The target was a glutaredoxin domain-containing protein from Dasania marina.

Target sequence: MTRPFKNLTPGNKMTEISIYGRADCPFCVKAVTLSKAKGYDYTFFNIIENNLTMDDLKKIIGRDVSTVPQIYKDKDYIGGYSEFEKTEIDSNS

Starting nanobody, numbered sequentially along the chain: EVQLVESGGGLVQTGDSLRLSCAASGSSGGFALMAWFRQAPGKQRELVARVILDGSTAYADFAKVRFTISRDTAKQTVYLQMSSLRPEDTAVYYCAVLIVPPQYWGQGTQVTVSS

Modelled complex:
Amino acid sequence: MTRPFKNLTPGNKMTEISIYGRADCPFCVKAVTLSKAKGYDYTFFNIIENNLTMDDLKKIIGRDVSTVPQIYKDKDYIGGYSEFEKTEIDSNS
Amino acid sequence: EVQLVESGGGLVQTGDSLRLSCAASGSSGGFALMAWFRQAPGKQRELVARVILDGSTAYADFAKVRFTISRDTAKQTVYLQMSSLRPEDTAVYYCAVLIVPPQYWGQGTQVTVSS
């Protein structure tokens, strides 16, 4: 396995960003790029790899959403890319 | 903290059946998704099957006829019943679970199918 698991071991910060989306989605790419540029600790959850529809994603996150990305800071919901871009995130939280 | 305990792998012959189990703990609210993935040597990890919180399932094409995913919500355990096993099913099988967020993975259990 070429990428380490990010979420199963001690040491993850409370500021972890979780991005639900598709790899070919431009705003999902922007969310990942922004996370890298800001130095955020992030995980990308690929809904295609998990064979999930948008209806499945609605059930999983418990929200009536129709687009990707869907983004969390730790367990707190941020929203889509527009909300994420505007969010001030403290890496020491 | 989420902990996953996988079991049921081993060495079998072509045509045999195996049942994999993965007991998950560490979430009072349960799991939104439970899944099995596999990775054969030199190949990319691939989804075998997944079940989500409403009980709906999905399978990879190779698994649709021969494998069945199920869960016991009281035990927070996911199963993979594998039937009519073939040498190409030889892989490390990984359990994965999702609490929103993030997704958690087990260490894997080896399944080897001899011809």

All structures and changes in binding described here came from computation, not from measurement.

## Design 1: position 101

With histidine in place of Pro101 in the binder's CDR3, the design ranked far worse than its parent, the starting nanobody. The proline had rested against the target's Ser18 and Tyr72, both in strands, whereas the variant could not be placed reliably on the target. Proline restricts the backbone, so its loss may have loosened the loop.

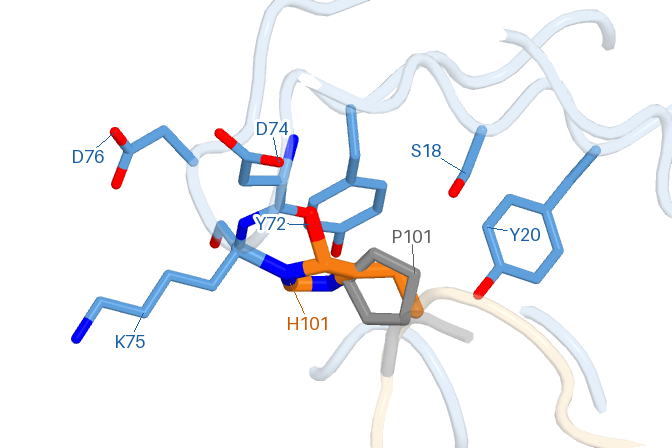
Histidine in place of Pro101 near the target's Ser18 and Tyr72, with the old side chain in gray, the new one in orange and target residues in blue. The close-ups each come from a single predicted structure, whose polar contacts are dashed; the text counts only contacts that most of the models share.

## Design 2: positions 58 and 101

Leucine in place of both Ala58 and Pro101 was predicted to be strongly deleterious. Ala58, in CDR2, had lain against the target's Asn51. No dependable model of the complex emerged, so the effect of extra bulk there could not be separated from that of losing the proline.

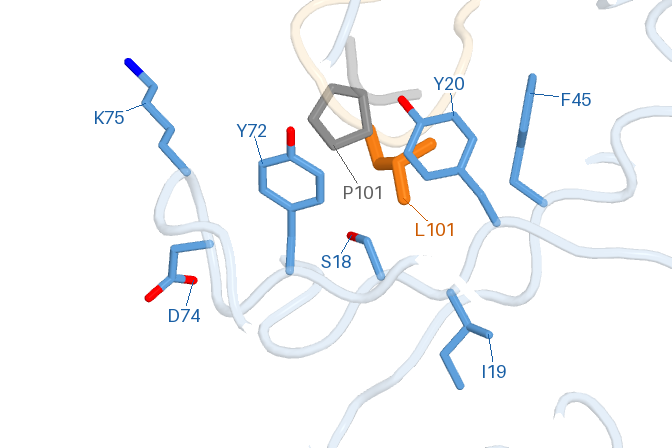
Leucine in place of Pro101, with the target's Ser18, Tyr20 and Tyr72.

## Design 3: positions 58, 101 and 103

This design had glycine in place of Ala58, alanine in place of Pro101 and arginine in place of Gln103, and it ranked worse. Gln103, in CDR3, had leaned on the target's Phe45 and hydrogen-bonded to its Asn50. Arginine's greater length may have spoiled that fit, but the binding mode was uncertain and any of the edits could have been responsible.

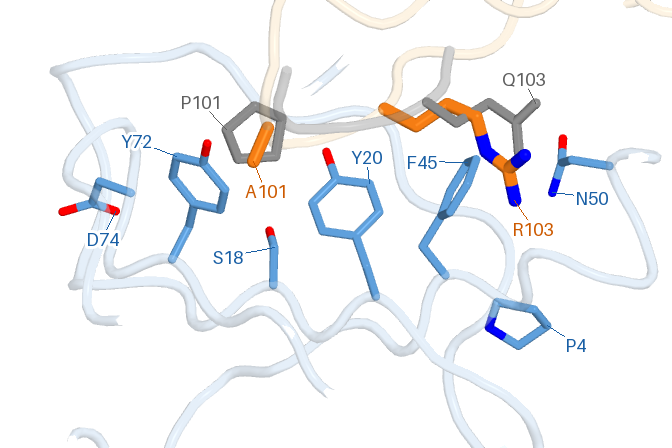
Alanine in place of Pro101 and arginine in place of Gln103, with the target's Ser18, Phe45, Asn50 and Tyr72.

## Design 4: positions 50, 59 and 98

Lysine in place of Arg50, phenylalanine in place of Tyr59 and isoleucine in place of Leu98 gave a design predicted to bind far worse. In the parent, Arg50 of CDR2 hydrogen-bonded to the backbone of the target's Asn50 and Asn51, lay against its Leu52 and formed a salt bridge with its Asp56. The binder's Tyr59 only grazed the target's Asn51, while Leu98 in CDR3 contacted the target's Phe45. The arginine had the most to lose, although the variant gave no trustworthy complex to inspect.

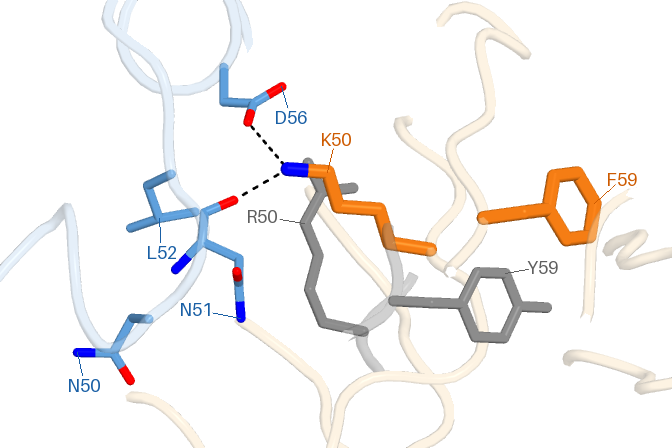
Lysine in place of Arg50 and phenylalanine in place of Tyr59, with the target's Asn50, Asn51, Leu52 and Asp56.

## Design 5: positions 50, 101 and 102

Asparagine in place of Arg50, tryptophan in place of Pro101 and threonine in place of Pro102 made the design far inferior by the score. Its placement was again unresolved. Asparagine is short and neutral, so it could not form the salt bridge to the target's Asp56. CDR3 also lost both prolines, although Pro102 had merely brushed the target's Glu16 and Ser18.

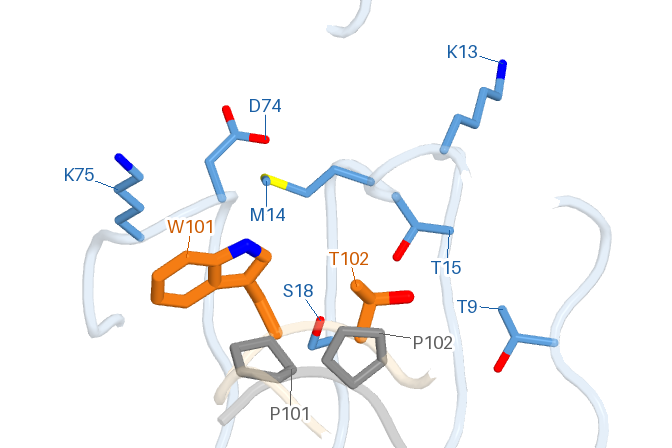
Tryptophan in place of Pro101 and threonine in place of Pro102, with the target's Met14, Ser18, Asp74 and Lys75.

## Design 6: positions 30 and 53

With glutamate in place of Gly30 and valine in place of Leu53, the design ranked better. Position 30, in CDR1, had no persistent contact with the target before or after. In CDR2, Leu53 had skimmed the target's helical Lys59 and Ile60, whereas valine settled against Lys59. The shorter side chain may have fitted the helix surface more snugly, but neither edit was tested alone. Both were carried forward in the new parent.

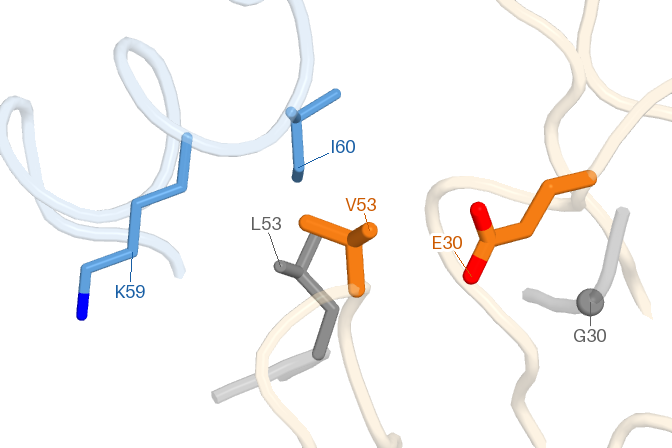
Valine in place of Leu53 and glutamate in place of Gly30, with the target's Lys59 and Ile60.

## Design 7: positions 50 and 100

The design with tyrosine in place of Arg50 and arginine in place of Val100 was predicted to bind much worse. Val100, in CDR3, had sat against a hydrophobic patch formed by the target's Ile60, Ile61 and Tyr72, an unlikely home for a charged side chain. Tyrosine also removed the positive charge facing the target's Asp56. No credible arrangement of the complex was found.

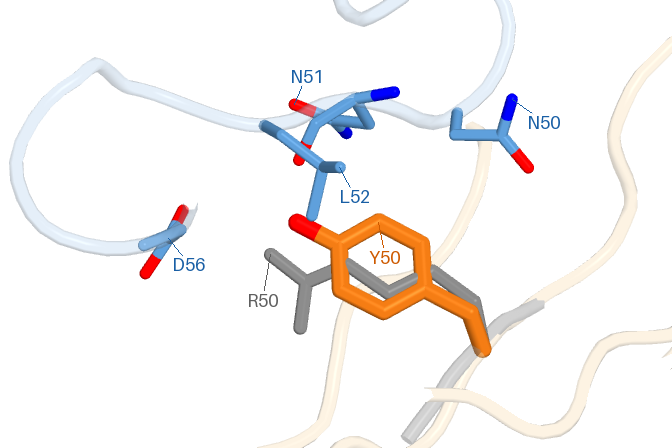
Tyrosine in place of Arg50, overlaid on the parent's pose, with the target's Asn50, Asn51, Leu52 and Asp56.

## Design 8: tyrosine at position 50

Tyrosine in place of Arg50, this time alone, ranked far worse. It too left the binding mode undefined, so this edit could have accounted for the previous result by itself. An aromatic ring might cover the target's Leu52, but it cannot supply a salt bridge to Asp56.

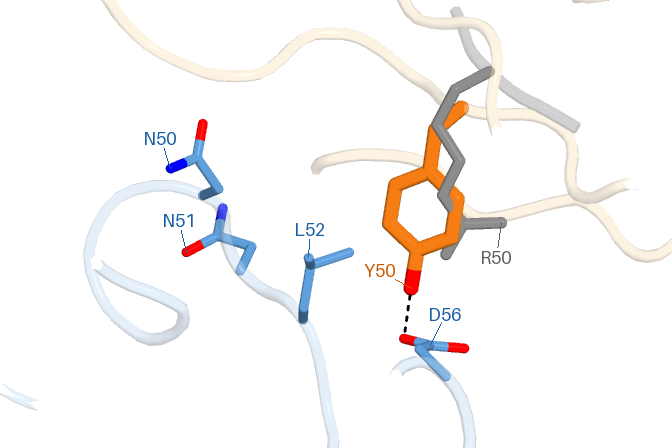
Tyrosine in place of Arg50 beside the target's Asn50, Asn51, Leu52 and Asp56.

## Design 9: lysine at position 50

On its own, lysine in place of Arg50 was predicted to be highly deleterious. The complex could not be modelled with confidence even though the positive charge remained. The site therefore seemed to need arginine's broad guanidinium group, which can donate hydrogen bonds to the target's backbone while pairing with its Asp56.

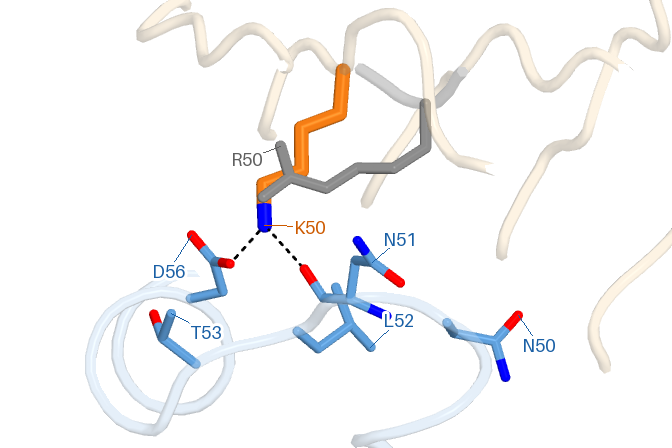
Lysine in place of Arg50 beside the target's Asn50, Asn51, Leu52 and Asp56.

## Design 10: positions 33 and 100

Serine in place of both Leu33 and Val100 was inferior to the parent by the score. Leu33, in CDR1, had touched the target's Leu52, and Val100 its Ile60, Ile61 and Tyr72. Neither serine kept a lasting contact, and the nanobody shifted. Arg50 lost its hydrogen bond to the backbone of the target's Asn50, while Ile52 and Pro101 parted from the target's Ile60 and Asp74, respectively. Small polar side chains probably left too much nonpolar surface uncovered.

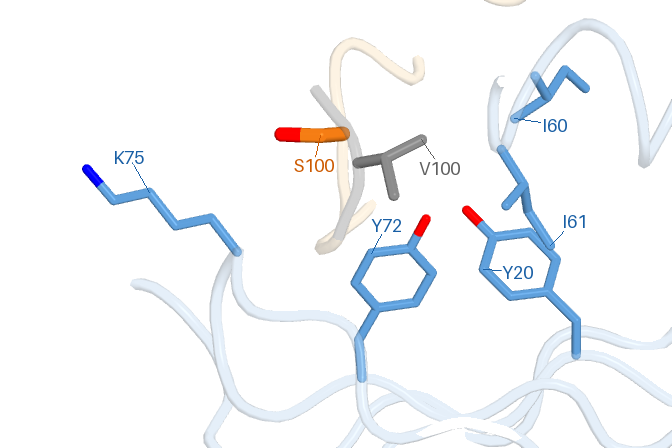
Serine in place of Val100, with the target's Ile60, Ile61 and Tyr72.

## Design 11: positions 31, 32 and 33

Alanine in place of Phe31, aspartate in place of Ala32 and methionine in place of Leu33, all in CDR1, ranked far better. Where leucine had reached only the target's Leu52, the longer, flexible methionine also reached its Phe45 and Asn50. Position 31 had no regular contact in either form, and Asp32 only grazed the target's Ile60, against which alanine had packed.

Arg50 gave up its hydrogen bond to the backbone of the target's Asn50, and Pro101 moved off the target's Ser18 and Asp74. Methionine's wider coverage was the likeliest source of the gain, though it was not isolated. All three edits passed into the new parent.

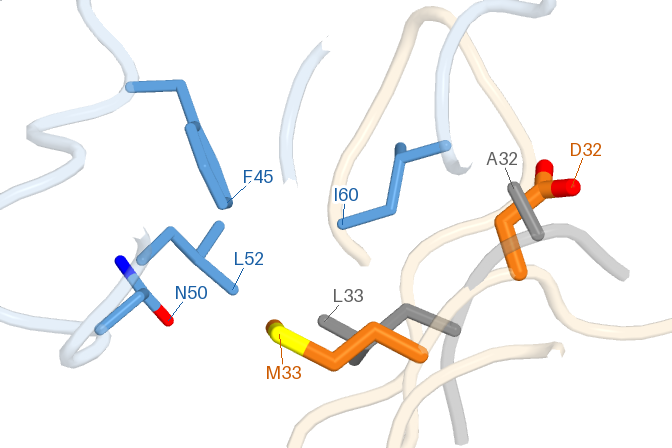
Methionine in place of Leu33 and aspartate in place of Ala32, with the target's Phe45, Asn50, Leu52 and Ile60.

## Design 12: position 102

Tyrosine in place of Pro102 was predicted to be beneficial. In the parent, the proline lay against the target's Met14; tyrosine kept that contact and added Lys75, in another target loop. An aromatic ring suits both methionine and the hydrocarbon stem of lysine, which plausibly outweighed Val100 losing touch with the target's Ile61. This design became the parent.

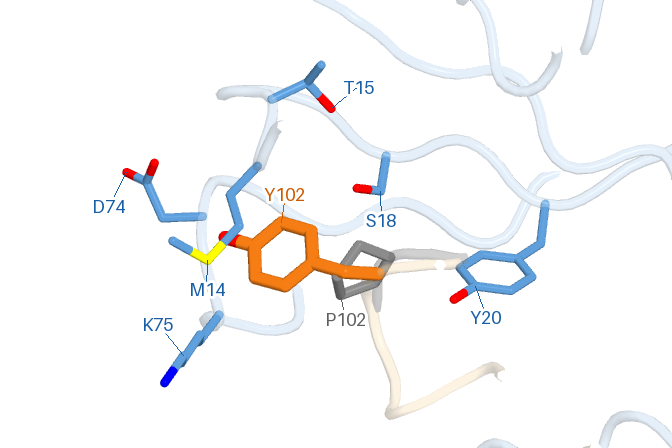
Tyrosine in place of Pro102, with the target's Met14 and Lys75.

## Design 13: position 101

With valine in place of Pro101, the design was predicted to bind far worse. By now the proline made a backbone hydrogen bond to the target's Tyr20 and contacted its Tyr72 and Lys75. Valine retained all but the Lys75 contact, yet the surroundings rearranged. Ile52 and Val100 left the target's Ile60, and Leu98 left its Tyr20, while Asp32 picked up Ile60 and Val100 picked up Lys75. These changes suggested that the proline held CDR3 in a shape that positioned its neighbors.

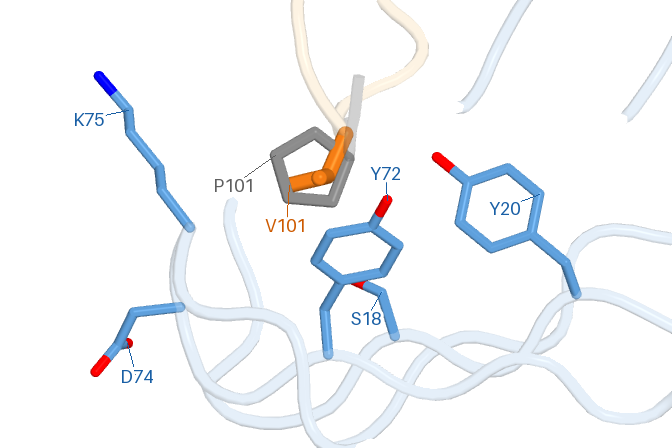
Valine in place of Pro101, with the target's Tyr20, Tyr72 and Lys75.

## Design 14: positions 100, 102 and 104

Proline in place of Val100, asparagine in place of Tyr102 and arginine in place of Tyr104 together ranked far worse. Valine had fitted against the target's Ile60 and Tyr72, but proline only skimmed its Tyr20 and Ile60. Asparagine kept the target's Met14 and lost Lys75. Arg104 pressed against Met14, whereas Tyr104 had brushed the target's Gly11, Asn12 and Met14. Asp32 and Leu98 gained contact with the target's Ile60 as Ile52 lost it. The added contacts apparently did not repay the weaker packing at positions 100 and 102.

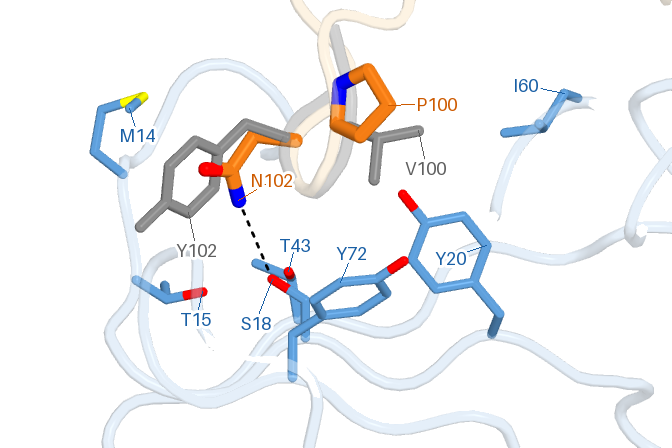
Asparagine in place of Tyr102 and proline in place of Val100, with the target's Met14, Tyr20, Ile60 and Tyr72.

## Design 15: positions 101 and 102

Tyrosine in place of Pro101, with valine in place of Tyr102, was far inferior by the score. Tyr101 spread over the target's Met14, Tyr72, Asp74 and Lys75, and its backbone hydrogen-bonded to Ser18, while Val100 took over the bond to the target's Tyr20. Val102 reached only the target's Met14. Asp32 and Leu98 moved onto the target's Ile60, but Ile52 left it, and framework Leu47 left the target's Asn51. Broader contact at position 101 thus did not make up for what was probably a displaced loop and a lost aromatic contact at 102.

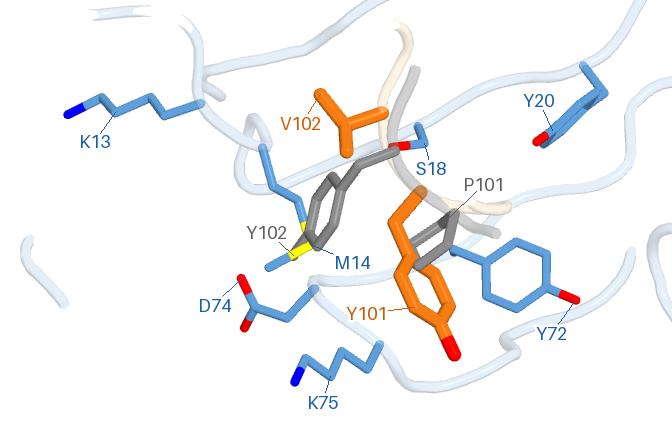
Tyrosine in place of Pro101 and valine in place of Tyr102, with the target's Met14, Ser18, Tyr20, Tyr72 and Lys75.

## Design 16: position 32

Glutamate in place of Asp32 was predicted to be neutral. The longer side chain rested on the target's Ile60, which aspartate had only grazed, but that contact seemed to be worth little. The parent was retained.

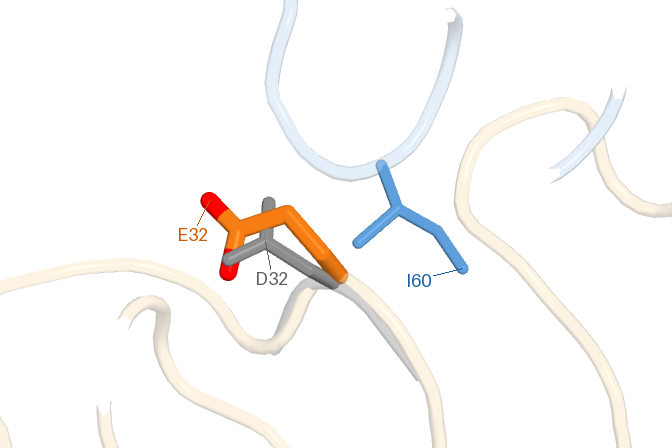
Glutamate in place of Asp32 beside the target's Ile60.

## The best design and what the predictions favored

Design 12 was the best overall, ranking far better than the starting nanobody, with a confidently predicted interface. It carried Glu30, Ala31, Asp32, Met33, Val53 and Tyr102.

Final sequence: EVQLVESGGGLVQTGDSLRLSCAASGSSGEADMMAWFRQAPGKQRELVARVIVDGSTAYADFAKVRFTISRDTAKQTVYLQMSSLRPEDTAVYYCAVLIVPYQYWGQGTQVTVSS

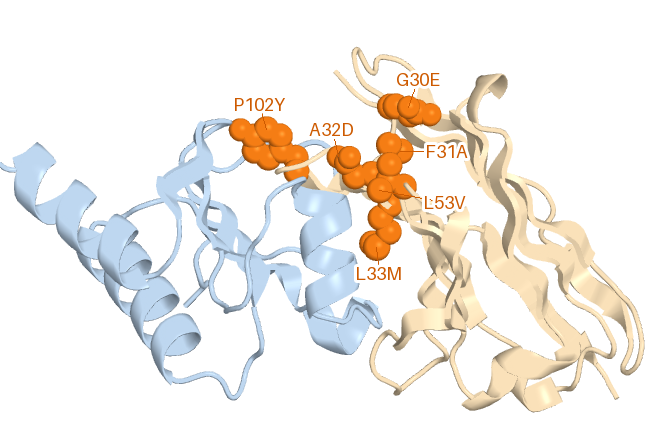
The whole final complex, with the target in pale blue, the binder in pale orange and the side chains that differ from the start as orange spheres.

The predictions most clearly favored keeping the binder's Arg50 and Pro101. Arginine joined the target's Asn51 backbone, Leu52 and Asp56, and neither lysine nor tyrosine could stand in for it. Proline sat by the target's Tyr20, Tyr72 and Lys75, and every design lacking it ranked worse.

Around these, the predictions favored hydrophobic coverage: methionine at 33 across the target's Phe45, Asn50 and Leu52, valine at 100 on its Ile60 and Tyr72, and tyrosine at 102 against its Met14 and Lys75. Only the tyrosine's benefit was isolated. In CDR2, Ile52 lay on the target's Asp56 and Ile60, Val53 on its Lys59, and Asp54 formed a salt bridge with that lysine. Leu47 and Ala58 at the target's Asn51, Leu98 and Gln103 at its Phe45, and Trp105 at its Gly11 completed the interface, though none was varied alone. Position 32 accepted either acidic residue.

The predictions argued against replacing Arg50 or Pro101, even with similar or contact-rich side chains, and, less certainly, against small polar residues at 33, 100 or 102.